# Nanobody swaps against a NIPSNAP domain-containing protein

The target is a NIPSNAP domain-containing protein from an Acidimicrobiia bacterium.

Target sequence: MNAQLRIYDIKPGMMEEFAAKVDEELLPIRLDHGFRRSGPWIVEESYQYVWIVHHDGQESFEEVDKRYYADPRRDEMSFNPMDYITRVDARMLTPIQ

Starting nanobody, numbered sequentially along the chain: QVQLQESGGGLVQAGGSLRLSCAASGGTISRLIMAWFRQAPGKAREFAAGISSDGGTTDYEDSVKGRFTISRDNAKNTMYLQMNSLKPEDTAVYYCAAGLPIPGVPDPYRRSDYYWGKGTQVTVSS

Co-folded model of the target and the binder:
Amino acid sequence: MNAQLRIYDIKPGMMEEFAAKVDEELLPIRLDHGFRRSGPWIVEESYQYVWIVHHDGQESFEEVDKRYYADPRRDEMSFNPMDYITRVDARMLTPIQ
Amino acid sequence: QVQLQESGGGLVQAGGSLRLSCAASGGTISRLIMAWFRQAPGKAREFAAGISSDGGTTDYEDSVKGRFTISRDNAKNTMYLQMNSLKPEDTAVYYCAAGLPIPGVPDPYRRSDYYWGKGTQVTVSS
């Protein structure tokens, strides 16, 4: 129902480590809040990590995302995503029926 | 990696003023949103004030509106919090925070994926 496209510019040389840490630490927290992931994909020519985050529940994406960012496990992760990411673009998606 | 260091805290009488500074090193703040959080004894860390990367947009928690002013000087790689008309309930450790702006993420000043300072104590005596 609700989906958001995420496009991250990644610091040179850090893509594989970033993707691994997302899978190991960040994604489980997202899943516990009822999110699902499509992807990830890499745009090779611009060195970008791309994924789609979905939430199919009755609450708005915004409300759930606020709770996700407030989860104390985000503060307990062994990495800060900002150490890998130099730019983020996030856009809400509308499905074509 | 950006490292943040707060200064300017201390003891002040109610009704007084303090100016906090947050100096950044290891990177520029010019592309980062920045914020002040505070943690009173026995309470959770709470948002106090936030400022956009170019300084054009500010946001304040209701309890500090009109008394606190957040500002930044990107050329000096520093953010400030001017705190006026201080009350005993403003007593807290004040933390500087910085993060990337993320278009489309609601309430960007209340995210957990910031760089954080170590905090500076503000104590307001009655």

All structures and outcomes here come from computation, not from experiment.

## Trial 1: R31N

R31N ranks about level with the starting design, which stays the template. In CDR1, R31 has no steady contact, while asparagine hydrogen-bonds to the backbone of target T86. Other packing appears too, but binder S112 loses its bond to the target Y69 backbone, so gains and losses may cancel.

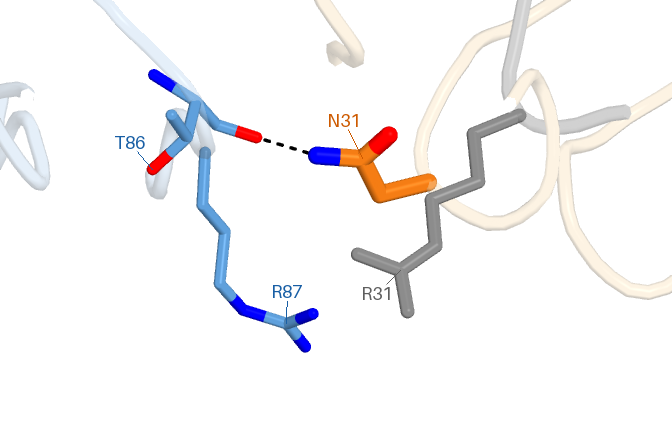
R31N near target T86 and R87, with the old side chain gray, the new one orange and target residues blue. The close-ups each come from a single predicted structure, whose polar contacts are dashed; the description keeps to bonds found in a majority of the models.

## Trial 2: T28S + S112I

T28S + S112I is expected to enhance affinity greatly and becomes the template. CDR1 position 28 makes no steady contact either way. In CDR3, S112 hydrogen-bonds to target R74 and the Y69 backbone, whereas isoleucine only grazes Y69. The benefit may be indirect: framework R45 gains a salt bridge to target D75, and binder I102 and R110 now pack against target A90 and K66, respectively. Neither swap can be credited alone.

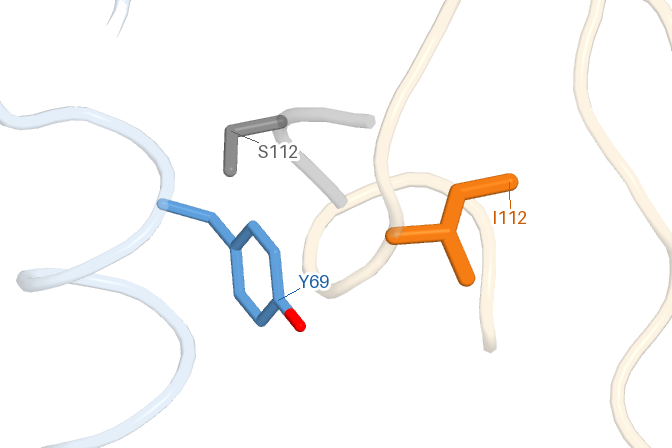
S112I beside target Y69, with the old binder overlaid on the new pose.

## Trial 3: G99N + P103F + Y114M

These three CDR3 swaps rank far worse, leaving no reliable binding pose. In the template, G99 brushes target M82, P103 skims the strand at target V88 to A90, and the Y114 backbone hydrogen-bonds to target N80. Replacing both a glycine and a proline could reshape the loop, though the cause is not isolated.

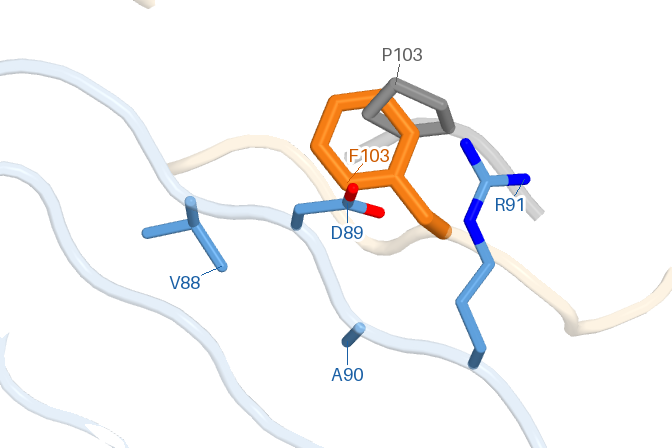
P103F beside target V88, D89, A90 and R91.

## Trial 4: I112N

I112N is expected to reduce affinity sharply. Asparagine turns a light touch on target Y69 into hydrogen bonds with the Y69 and D71 backbone. However, binder R111 loses its packing on target E62 and D65, and binder I102 leaves target A90. The new bonds may hold CDR3 in a less useful position.

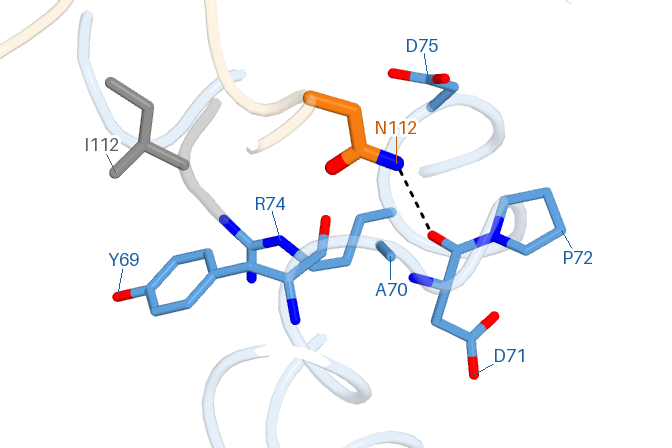
I112N near target Y69, D71 and R74, with the old binder overlaid on the new pose.

## Trial 5: D113Y

With D113Y, the design ranks far lower and has no dependable pose. CDR3's D113 forms a salt bridge with target R74 and packs against P81 and M82. Tyrosine removes the charge and adds bulk, which probably disrupts an anchor.

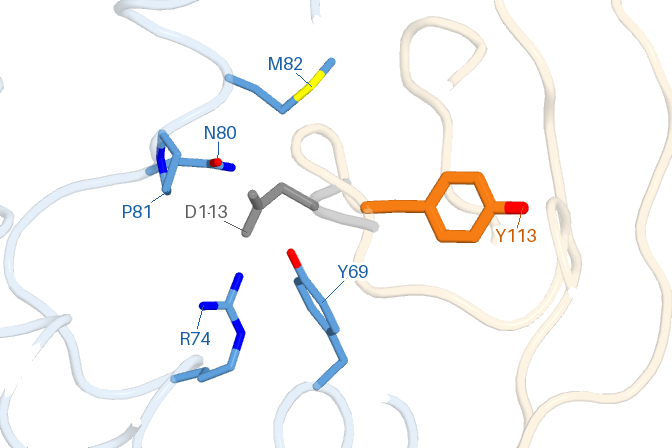
D113Y overlaid on the earlier pose, near target R74, P81 and M82.

## Trial 6: P103R

P103R ranks higher and is carried into the template. Proline only skims the target strand, while arginine makes a backbone-to-backbone hydrogen bond with target A90. Unlike proline, it has a backbone NH to offer, and the strand pairing may outweigh its closeness to the positive target R87 and R91.

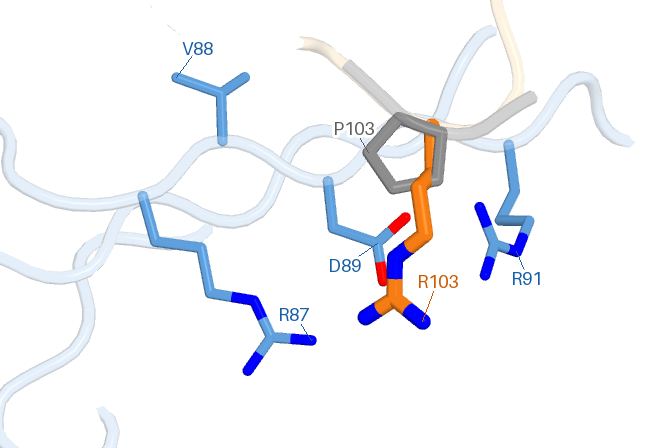
P103R beside target R87, V88, D89 and R91.

## Trial 7: L100F + D113I

A large drop in affinity is expected from L100F + D113I, and no convincing pose emerges. CDR3's L100 packs against target M82, I85 and T86, where a rigid ring may fit poorly. Isoleucine at 113 also forfeits the salt bridge to target R74, which could be explanation enough.

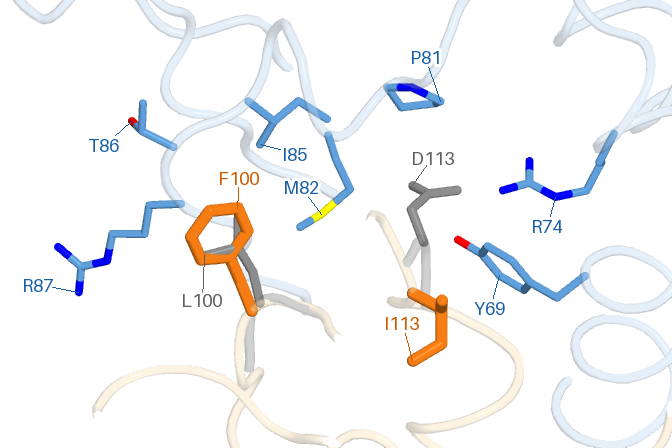
L100F + D113I overlaid on the earlier pose, near target R74, M82, I85 and T86.

## Trial 8: I112G + Y114F

I112G + Y114F leaves the ranking essentially unchanged, so the template stays. Glycine grazes target Y69 and R74, and phenylalanine keeps the backbone bond to target N80. Binder D107 gains packing on target K66 as binder I102 loses target A90. Neither the isoleucine side chain nor the tyrosine hydroxyl seems essential.

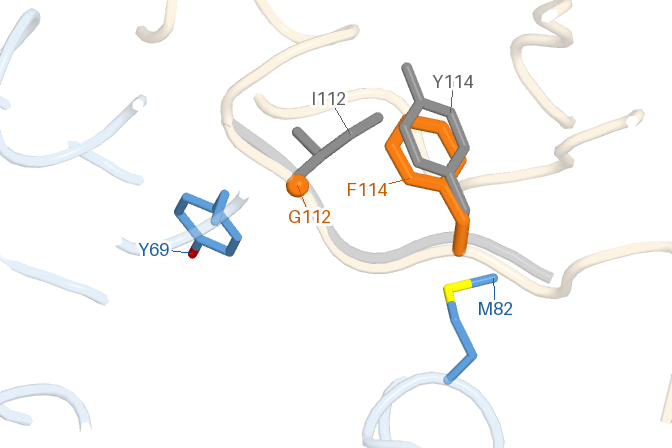
I112G + Y114F with target Y69 and M82.

## Trial 9: R103P + P106K + I112N

R103P + P106K + I112N is expected to enhance affinity, and all three enter the template. Restoring P103 gives up the backbone bond to target A90 but takes a positive charge away from target R87 and R91. Where P106 had no steady contact, lysine packs against the oppositely charged target E62. Binder L100 also reaches target V88.

N112 now only brushes target Y69 and R74, without the backbone bonds of trial 4. Its effect appears to depend on the surrounding loop, and no single swap earns the credit.

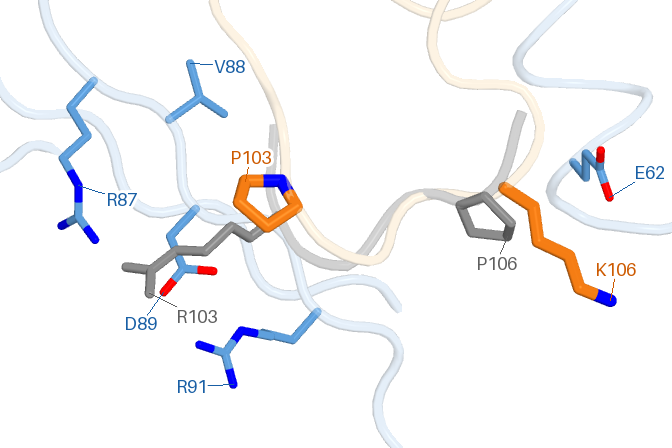
R103P + P106K with target E62, R87, V88 and R91.

## Trial 10: L100I + D113P

The L100I + D113P variant ranks far worse and finds no reliable pose. L100 now spans target M82 and I85 through V88, a fit that isoleucine's earlier branching could spoil. Proline constrains the backbone and removes the charge facing target R74, so either swap may be responsible.

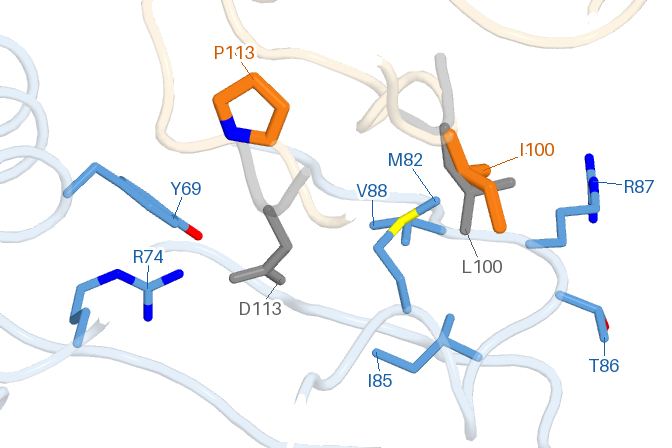
L100I + D113P overlaid on the earlier pose, near target R74, M82 and I85 to V88.

## Trial 11: L100Y + V105M

L100Y + V105M is expected to reduce affinity greatly, with no trustworthy pose. CDR3's V105 only lightly touches target Q4 and A90, whereas L100 packs extensively around target M82 and I85. With D113 intact this time, an oversized ring at 100 is a plausible cause, although methionine may contribute.

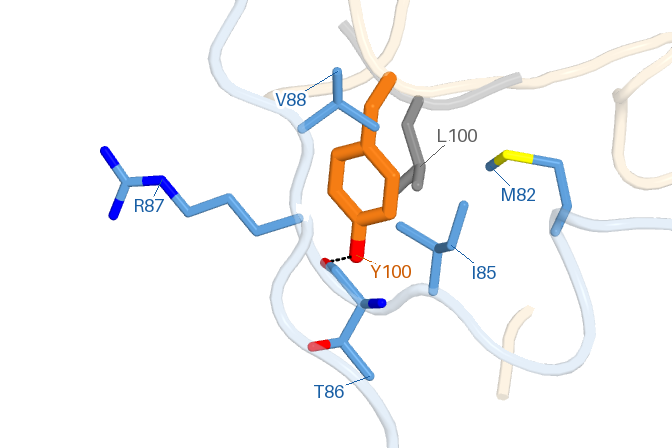
L100Y beside target M82 and I85 to V88.

## Trial 12: A98F + Y114K

Together, A98F + Y114K rank much lower. At the base of CDR3, phenylalanine packs on target M82, which alanine only brushed, but lysine loses the backbone bond to target N80. Binder L100, R110 and R111 also shed packing on target V88, K66 and E62, respectively, suggesting that the whole loop is disturbed.

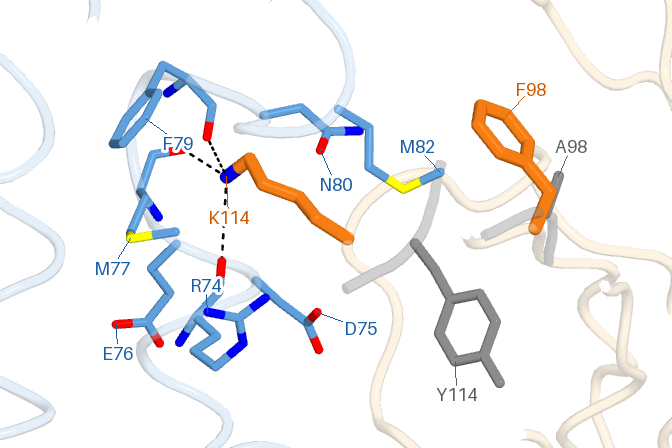
A98F + Y114K near target N80 and M82, with the old binder overlaid on the new pose.

## Trial 13: K106V + D107P + R111N

Expected affinity falls steeply with K106V + D107P + R111N. In the template, these charged CDR3 residues face a target helix: K106 packs on target E62, D107 forms a salt bridge with target K66, and R111 forms one with target D65 while packing on E62, K66 and Y69.

Valine and proline make no steady contacts, and the N111 backbone bonds to target D75. The pose shifts, breaking binder R45's salt bridge to D75. Losing the complementary charges probably releases the loop from the helix.

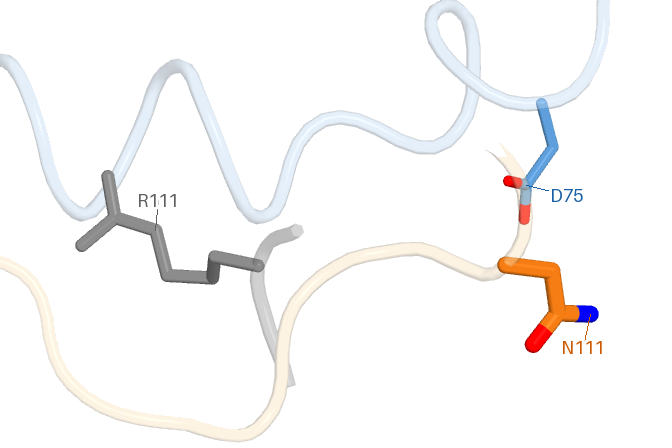
R111N beside target D75, with the old binder overlaid on the new pose.

## Trial 14: A98M + G99D + R111M

A98M + G99D + R111M ranks far below the template and yields no dependable pose. A98 and G99 sit lightly against target M82, where larger residues may crowd the loop. Methionine at 111 keeps much of arginine's length but cannot form the salt bridge to target D65.

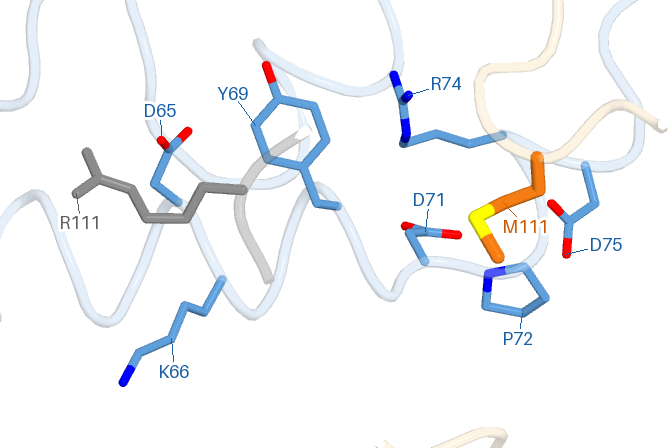
R111M overlaid on the earlier pose, near target D65, K66 and Y69.

## Trial 15: R111K + D113Y + Y115L

For R111K + D113Y + Y115L, the ranking is far worse and the pose unresolved. CDR3's Y115 packs on target M82 and hydrogen-bonds to its backbone and to target D83, and leucine has no polar group to offer. Since D113Y was very costly alone, this says little about lysine at 111 or leucine at 115.

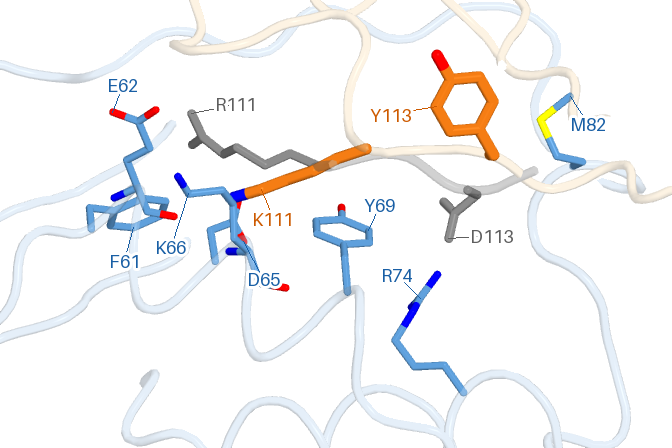
R111K + D113Y overlaid on the earlier pose, near target E62, D65, R74 and M82.

## Trial 16: Y114R

Y114R alone is expected to reduce affinity substantially. The backbone bond to target N80 survives, and only binder L100's packing on target R87 is lost, so the contacts hardly explain the drop. The results with phenylalanine and lysine are consistent with an aromatic ring here supporting the loop.

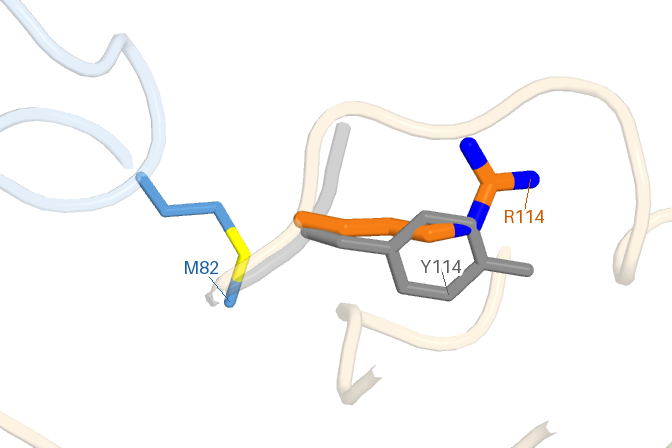
Y114R near target M82.

## Trial 17: G99R + R110E

The pair G99R + R110E ranks much worse. Arginine packs on target M82, which glycine only brushed, and CDR3 position 110 still packs on target K66. Although glutamate looks like a good partner for that lysine, binder D107 loses its salt bridge to K66, and binder R45 loses its bridge to target D75. Either swap could have unsettled the loop.

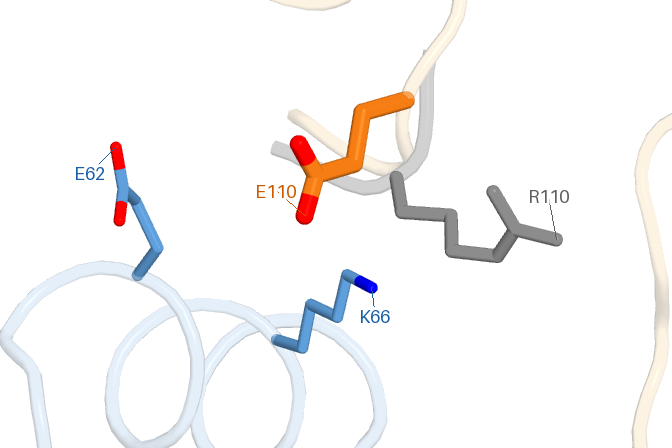
R110E with target E62 and K66.

## Trial 18: R110P

R110P is expected to reduce affinity markedly. Proline loses arginine's packing on target K66, and the D107 salt bridge to K66 goes too. Binder I102 and R111 lose packing on target V88 and E62, respectively. New contacts from binder Q1 and P103 do not compensate, perhaps because proline distorts the loop.

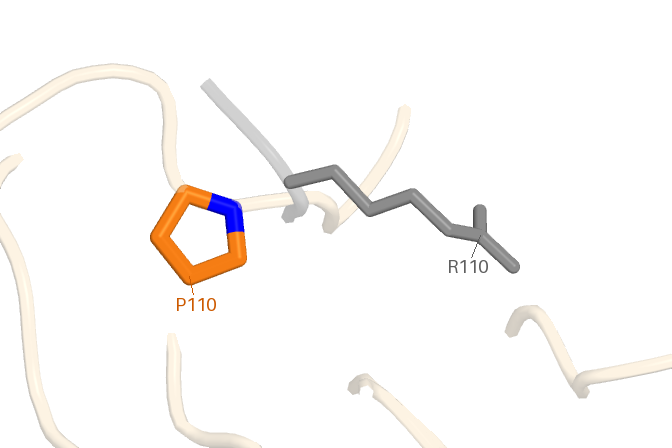
R110P, with the old binder overlaid on the new pose and no target residue close enough to draw.

## What the predictions favor

The best design is the trial 9 template, carrying T28S + P106K + S112N relative to the start. It ranks far higher than the starting nanobody and has a confidently modelled interface.

Final sequence: QVQLQESGGGLVQAGGSLRLSCAASGGSISRLIMAWFRQAPGKAREFAAGISSDGGTTDYEDSVKGRFTISRDNAKNTMYLQMNSLKPEDTAVYYCAAGLPIPGVKDPYRRNDYYWGKGTQVTVSS

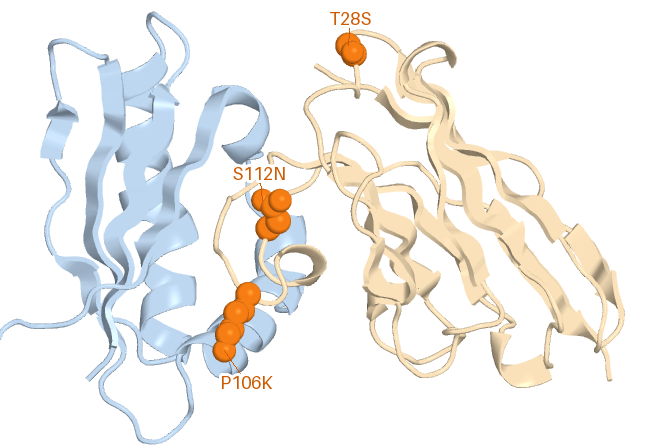
The final complex, with the target pale blue, the binder pale orange and side chains that differ from the start as orange spheres.

The predictions favor an interface carried mostly by CDR3. Binder L100 and I102 supply aliphatic packing along target M82, I85 to V88, and A90. Charged residues meet the target's helices: binder D113 with target R74, R111 with D65, D107 with K66, K106 near E62, and framework R45 with D75. Binder R110 packs on target K66, Y115 engages target M82 and D83, and an aromatic residue seems preferred at 114.

The changes to avoid most clearly are tyrosine at 113, arginine at 114 and proline at 110, each costly alone. Enlarging 98 or 99 and replacing L100 or R111 also rank poorly, though only tested in combination. Positions 103 and 112 accept different side chains depending on their neighbors, and the predictions do not reward a new hydrogen bond at 112 when it comes at the cost of packing elsewhere.